Q: The target is a nucleotidyltransferase domain-containing protein from an Acidobacteriota bacterium.

Target sequence: MPSPAPNGSSPSLAVKSNNQAAVERAVRGWARQVGDRHPEVRRIVWFGSRVHGIPAPGSDVDLCLVLAHSDKPFRERIGDYLPFGFPVGLDLFPYTLGELDRLRLEHPSWHRALTSGVDLMPLADDARG

Starting nanobody, numbered sequentially along the chain: QVQLVESGGGLVQAEGSLRLSCLVSGDISSDYLMGWYRQAPGKQREFVARIVAEWLINYADSVRGRFTISKDNSKKTLYLQMGSLQPEDTAVYYCRLKGFGSYWGQGTQVTVSS

Predicted starting complex, target first:
């Protein structure tokens, strides 16, 4: 479910600058919960316009989750990682290591976008690759 | 410079079919995630389908089994084959290409009459 909640029911008139702090808190809180609940998650990369560019207000948060393995087809994984309530839309990309290797070879532009960003797991400096 | 142009929309009766196309023009590879989104009047834009490769396709639950996304990289064209159309599928359909940033098309109207 990549689409956010409707934008018209109660607009708190969120100003773009203060949305950034709330969005970052939500993203980092989510990453902590996912890391605690899901040992298969090896890495979480925040990418896309909020990291690589100048985001418009309400821009999606784009998140690549690197999974050691998964017993589920790709389409069935996303629900396992969705937060309850999030201030902006989320695009989740829960790829296994094998799928990322295949993407690196077959779709290098997308692979580069997915893996070029901010590492959100607290163990990024603990010899993760 | 980079443009996404949708086509193929129109008026169709319930249970009918349409095929949408999205042509990518400009100096950008189509070797990224591409997808279709839609927006009905008064509603938020919602995800429909996305594709990187034939082994990495996602559909919204509301369209799975009825819609088929595909991509022809040699023609830099994204397709959405829509079958078993229902009035709730009425919306403007947008093409999206996502890489380091996002590119959106202008949209094409699909109207499904009962």
């Amino acid at each position: 479910m990549p689409s956010p909640a409707p934008n018209g029911s109660s607009p708190s008139l969120a100003v773009k600058s203060n949305n950034q702090a709330a969005v970052e808190r939500a993203v980092r809180g989510w990453a902590r919960q996912v890391g605690d609940r899901h040992p298969e998650v090896r890495r979480i990369v925040w990418f896309g316009s909020r990291v690589h560019g100048i985001p418009a207000p309400g821009s999606d948060v784009d998140l690549c989750l690197v999974l050691a393995h998964s017993d589920k087809p790709f389409r069935e994984r996303i629900g396992d990682y969705l937060p309850f309530g999030f201030p902006v839309g989320l695009d989740l990309f829960p790829y296994t290591l094998g799928e990322l290797d295949r993407l690196r070879l077959e779709h290098p532009s997308w692979h580069r976008a997915l893996t070029s960003g901010v590492d959100l797991m607290p163990l990024a400096d603990d010899a993760r690759g | 410079q980079v443009q996404l142009v949708e086509s193929g929309g129109g008026l169709v009766q319930a249970e009918g079919s349409l095929r949408l196309s999205c042509l990518v023009s400009g100096d950008i590879s189509s070797d990224y995630l591409m997808g279709w989104y839609r927006q009905a009047p008064g509603k938020q834009r919602e995800f429909v389908a996305r594709i990187v490769a034939e082994w990495l396709i996602n559909y919204a639950d509301s369209v799975r089994g009825r819609f088929t996304i595909s991509k022809d990289n040699s023609k830099k064209t994204l397709y959405l084959q829509m079958g078993s159309l229902q009035p709730e599928d009425t919306a403007v359909y947008y093409c999206r290409l996502k890489g380091f940033g996002s590119y959106w098309g202008q949209g094409t109207q699909v109207t499904v009459s009962s």

A: Every structure and effect on binding described here is computed, not measured.

Q: The first round swaps the binder's Tyr32 to Asp, in CDR1. The tyrosine rests against the target's Ser109 and Trp110. What happens?

A: The calculation strongly disfavors it and finds no reliable binding pose. A small, charged side chain probably cannot replace a ring beside tryptophan. The starting design remains the reference, the design to beat.

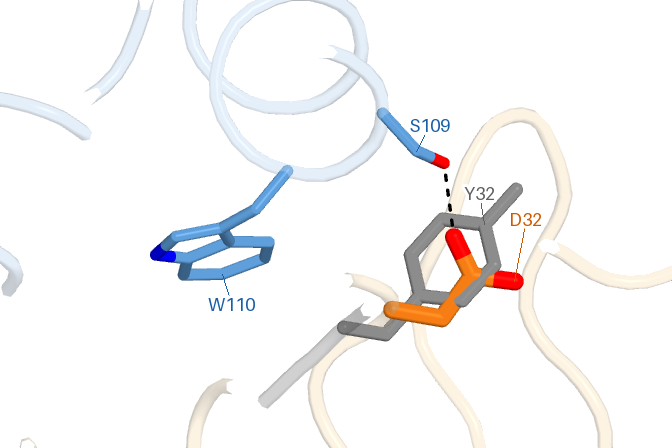
Tyr32 to Asp near target Ser109 and Trp110, with the old side chain gray, the new one orange and target residues blue. The close-ups each come from a single predicted structure, whose polar contacts are dashed; some don't hold up in repeat predictions, and the text doesn't count them.

Q: What about Trp55 to Phe in CDR2, with Gly99 to Ala in CDR3? Trp55 lies against target Glu99, Arg102 and Leu103 and hydrogen-bonds to Glu106. Gly99 grazes target Phe47, Trp110 and Ala113.

A: The pair is predicted to be helpful and becomes the reference. Phe55 keeps only Glu99 and Arg102, while Ala99 brushes Trp110 and Ala113. These contacts don't explain the gain.

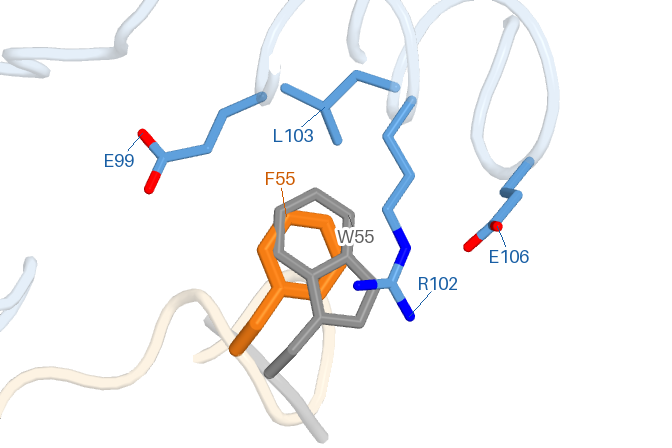
Trp55 to Phe beside target Glu99, Arg102, Leu103 and Glu106.

Q: Next come Asp31 to Val in CDR1 and Arg96 to His in CDR3. Asp31 hydrogen-bonds to target His107 and the backbone of Ser109 and Trp110. Arg96 forms salt bridges with target Asp60 and Asp91.

A: Together they are predicted to be very harmful, leaving the pose uncertain. Valine's side chain cannot hydrogen-bond, and histidine is shorter than arginine and mostly neutral, so either could be responsible.

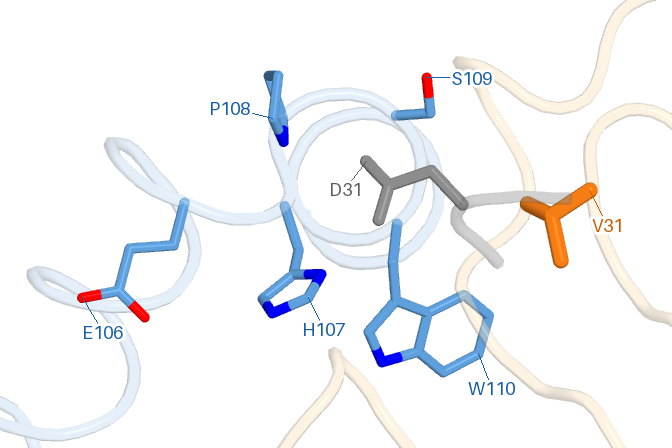
Asp31 to Val, overlaid on the reference pose near target His107, Ser109 and Trp110.

Q: Suppose the binder's Phe55, which touches target Glu99 and Arg102, returns to Trp.

A: That is predicted to be harmless but no improvement, so Phe55 stays. Trp55 adds target Leu103, and binder Tyr32 reaches Ala113, but binder Arg50 loses its contacts with target Leu92 and Phe93. Since the two rings do about equally well, the earlier gain probably came from Ala99.

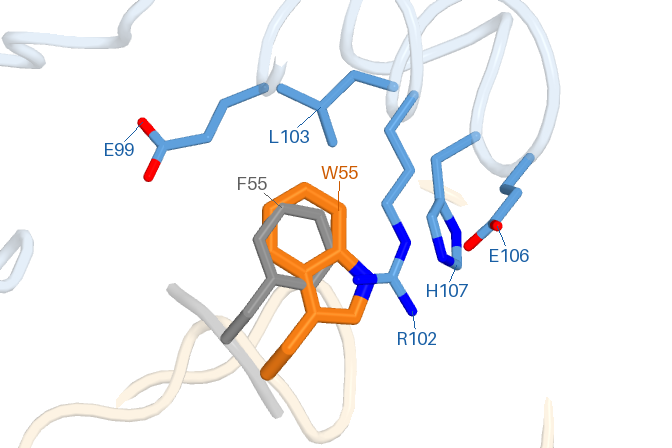
Phe55 to Trp among target Glu99, Arg102, Leu103 and Glu106.

Q: How do Asp31 to Glu and, in CDR2, Ala53 to Pro fare? Asp31 has its hydrogen bonds around target His107, which Ala53 also touches.

A: They are heavily disfavored by the calculation, with no dependable pose. Glutamate keeps the charge but may overshoot those partners, and proline may distort CDR2.

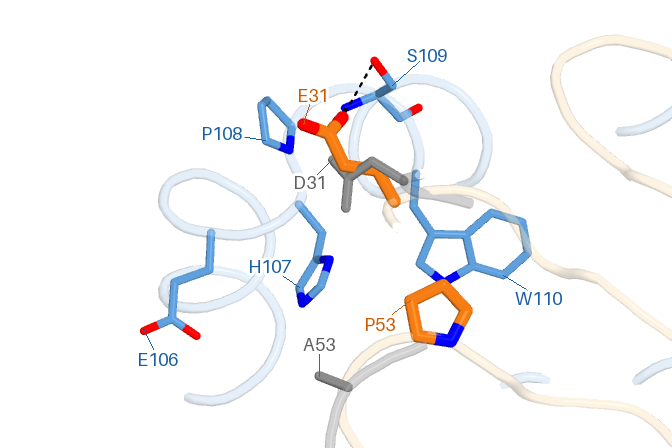
Asp31 to Glu and Ala53 to Pro near target His107, Ser109 and Trp110.

Q: Another round combines Arg96 to Ala with Ala99 to Ser. Arg96 pairs with target Asp60 and Asp91, and Ala99 lightly touches Trp110 and Ala113.

A: This is predicted to be very harmful, and no convincing complex emerges. Losing the salt bridges is the likelier cause, though serine also brings a hydroxyl near nonpolar groups.

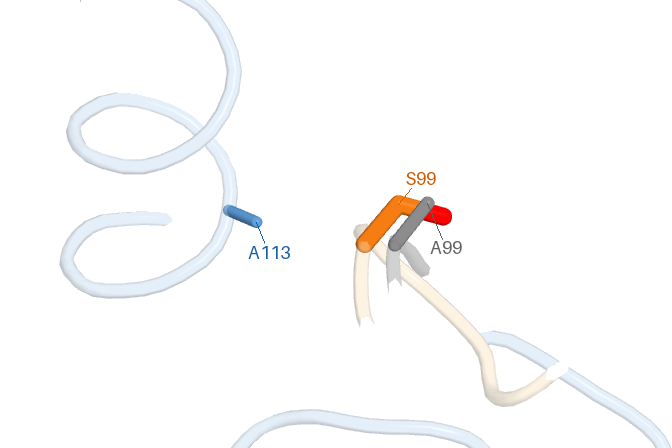
Ala99 to Ser beside target Ala113.

Q: What of Tyr32 to Trp with Ile57 to Met? Tyr32 sits against target Ser109 and Trp110, while Ile57, in CDR2, just reaches Phe74 and Arg75.

A: The calculation strongly disfavors the pair and cannot place the binder reliably. Tryptophan may be too bulky here, but methionine could contribute.

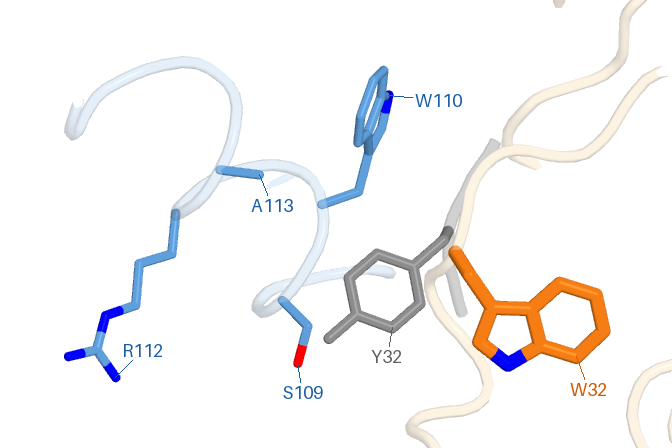
Tyr32 to Trp near target Ser109, Trp110, Arg112 and Ala113.

Q: Now take Phe55 to Arg and, in CDR3, Phe100 to Tyr. Phe55 meets target Glu99 and Arg102. Phe100 leans on target His52 and Ala113 and shares a backbone hydrogen bond with Ser49.

A: The combination is predicted to be very harmful, with the pose in doubt. Arginine might be repelled by Arg102 despite the nearby glutamates, or tyrosine's hydroxyl might not fit.

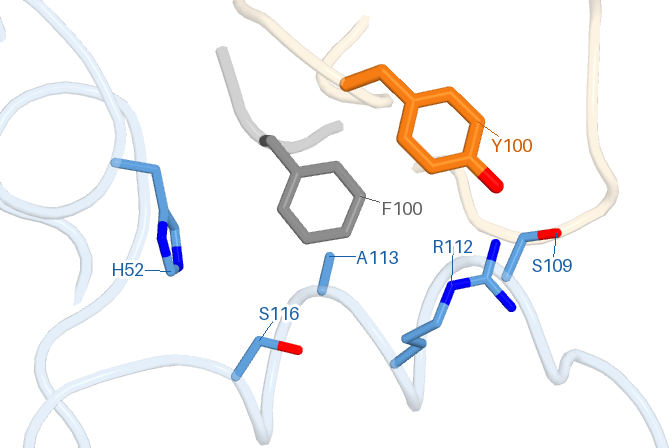
Phe100 to Tyr, overlaid on the reference pose near target His52, Arg112 and Ala113.

Q: And Tyr32 to Glu with Phe55 to Glu? Those rings cover target Ser109 and Trp110, and Glu99 and Arg102, respectively.

A: They are sharply disfavored by the calculation, which yields no trustworthy pose. Glu32 echoes the earlier aspartate, and Glu55 would put negative charge near target Glu99 and Glu106. Either may be enough.

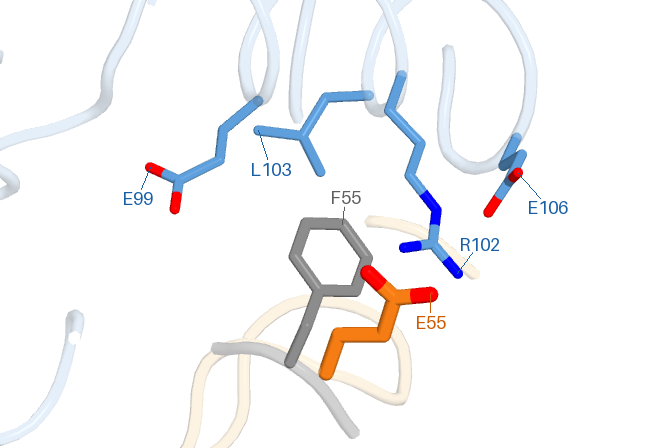
Phe55 to Glu, overlaid on the reference pose near target Glu99, Arg102, Leu103 and Glu106.

Q: In CDR1, what about Ser29 to Asn with Leu33 to Val? Ser29 skims target Ser109, and Leu33 nestles against Phe93 and Trp110.

A: These swaps are predicted to be very harmful, and the binder finds no clear position. Valine may be too short to reach both rings, although asparagine's effect isn't separated out.

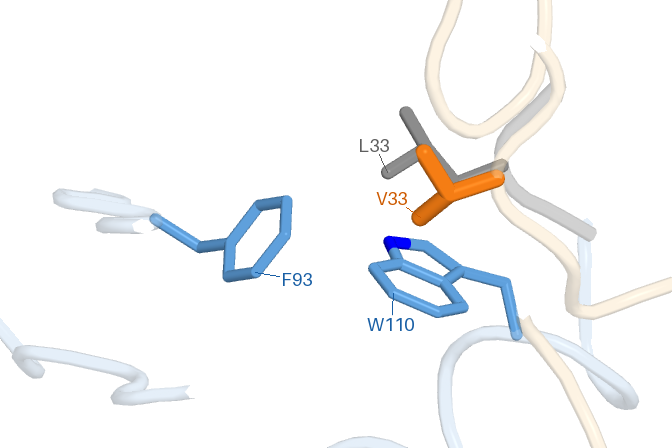
Leu33 to Val, overlaid on the reference pose beside target Phe93 and Trp110.

Q: Consider Val52 to His in CDR2, with Phe100 to Leu. Val52 touches target His107 and Trp110. Phe100 contacts target His52, Ala113 and the Ser49 backbone.

A: The calculation favors this pair, making it the reference. The pose shifts, and the binder's His52 lies against target Phe74, Phe93 and Tyr95, hydrogen-bonding to the tyrosine. Leu100 keeps the old contacts and adds Gly48. Binder Glu54 gains a hydrogen bond to His107, though it nears the like-charged Glu106, while binder Arg50 and Ala53 lose some contacts. A polar ring plausibly suits this aromatic cluster, but neither swap can be credited alone.

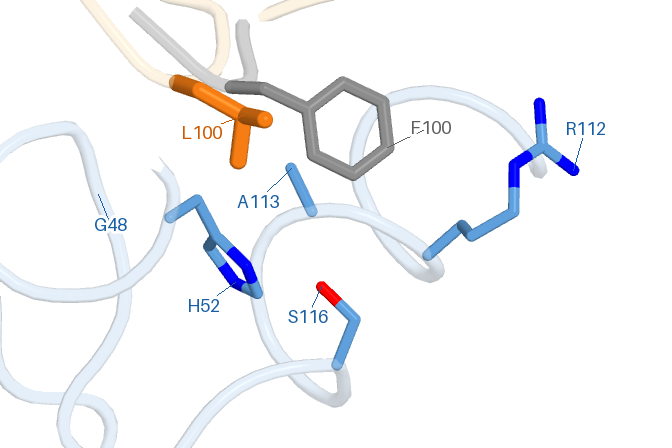
Phe100 to Leu near target Gly48, His52 and Ala113.

Q: What does Tyr32 to Leu do, where the ring meets target Ser109 and Trp110?

A: It is predicted to be harmful, so Tyr32 stays. Leucine touches the same residues, but binder Asp31 loses hydrogen bonds to His107 and Trp110, and binder Lys98 leaves Phe93. Binder Ser29 and Ala53 gain contacts, apparently too little to compensate. Tyrosine's shape may help position its neighbors.

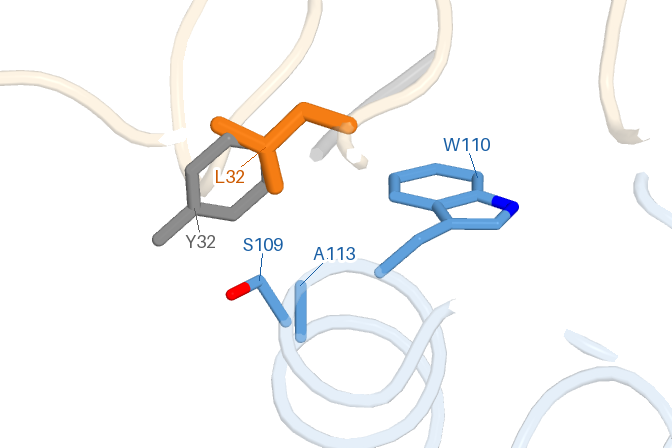
Tyr32 to Leu beside target Ser109, Trp110 and Ala113.

Q: Then there is the binder's His52 to Val, with Leu100 to Gly. His52 engages target Phe74, Phe93 and Tyr95, and Leu100 contacts target Gly48, Ser49, His52 and Ala113.

A: That is strongly disfavored by the calculation, with no credible pose. Val52 was tolerated alongside Phe100, so suspicion falls on glycine, which removes a side chain and may loosen the loop.

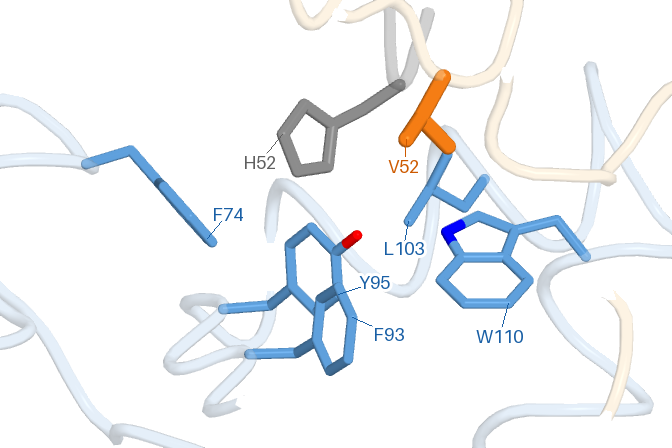
Binder His52 to Val, overlaid on the reference pose near target Phe74, Phe93 and Tyr95.

Q: How about Phe55 to Trp in the current reference, where Phe55 touches target Glu99, Arg102 and Leu103?

A: Here it is predicted to be helpful, and it is carried forward. Tryptophan keeps those contacts and donates a hydrogen bond to Glu106, which phenylalanine cannot. That bond was absent when this swap made no difference, so the benefit seems to depend on the surrounding pose.

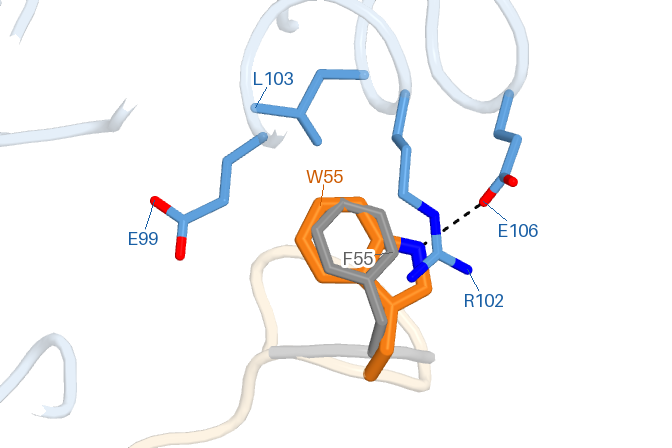
Phe55 to Trp alongside target Glu99, Arg102, Leu103 and Glu106.

Q: What follows from Arg96 to Pro with Leu100 to Pro? Arg96 now pairs with target Asp91 alone, and Leu100 contacts target His52, Ala113 and the Ser49 backbone.

A: The calculation disfavors them by a wide margin. The pose moves, Pro96 makes no lasting contact, and Pro100 keeps only Ala113. Binder Asp31, Tyr32 and Leu33 all lose contacts with Trp110. Two prolines probably reshape CDR3, besides removing the salt bridge.

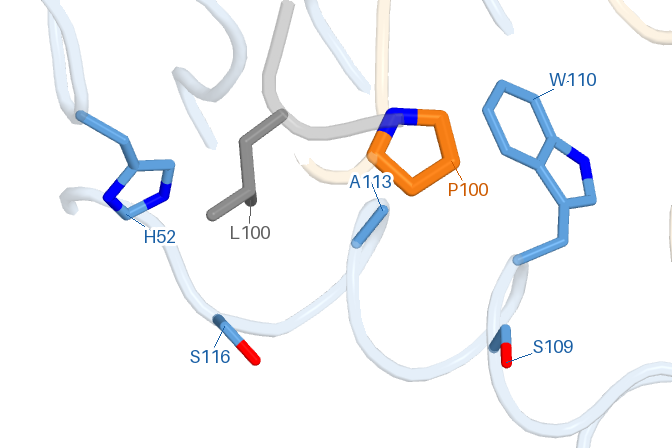
Leu100 to Pro near target His52, Trp110 and Ala113.

Q: And Asp31 to Arg with Ala53 to Val? Asp31 hydrogen-bonds to target His107, Ser109 and Trp110, while Ala53 grazes Leu103 and His107.

A: The pair is predicted to be very harmful and gives no reliable pose. A long, positive side chain is unlikely to reproduce aspartate's hydrogen bonds, and valine may add crowding.

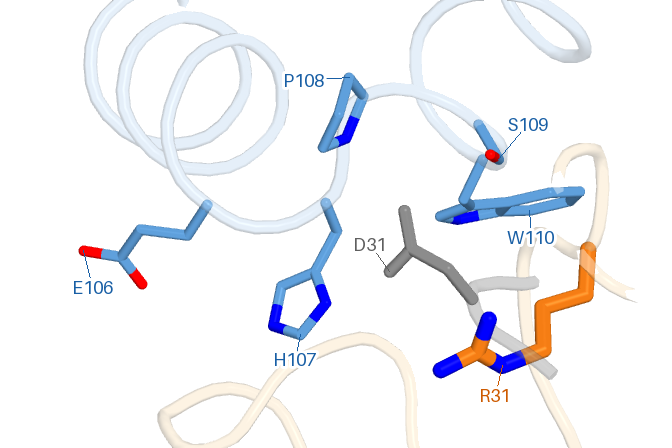
Asp31 to Arg, overlaid on the reference pose near target His107, Ser109 and Trp110.

Q: Which design comes out best?

A: The one carrying Val52 to His, Gly99 to Ala and Phe100 to Leu, with Trp55 restored. The calculation favors it greatly over the start and models its interface with confidence.

Its sequence: QVQLVESGGGLVQAEGSLRLSCLVSGDISSDYLMGWYRQAPGKQREFVARIHAEWLINYADSVRGRFTISKDNSKKTLYLQMGSLQPEDTAVYYCRLKALGSYWGQGTQVTVSS

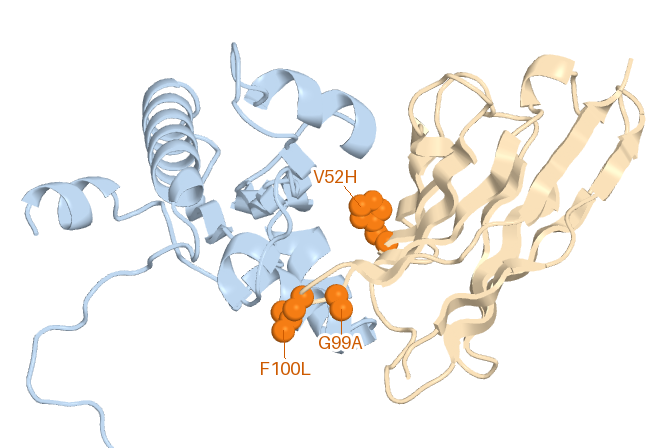
The final complex, with the target pale blue, the binder pale orange and side chains differing from the start as orange spheres.

Q: What does this target want from a binder?

A: The predictions favor covering target Trp110 and Phe93 with the binder's Tyr32 and Leu33, while a short, acidic Asp31 hydrogen-bonds around target His107 and Ser109. Positive side chains at binder positions 50, 96 and 98 meet target Asp91, with Lys98 also reaching Asp62. In CDR2, they favor His52 against the target's aromatic cluster and a ring at 55, preferably tryptophan when it can reach target Glu106. In CDR3, they favor a small Ala99 and a hydrophobic Leu100.

They argue against aspartate or leucine at binder position 32. Replacing Asp31 or Arg96, shortening Leu33, charging position 55, and putting glycine or proline at 100 also look risky, though that evidence comes only from paired swaps.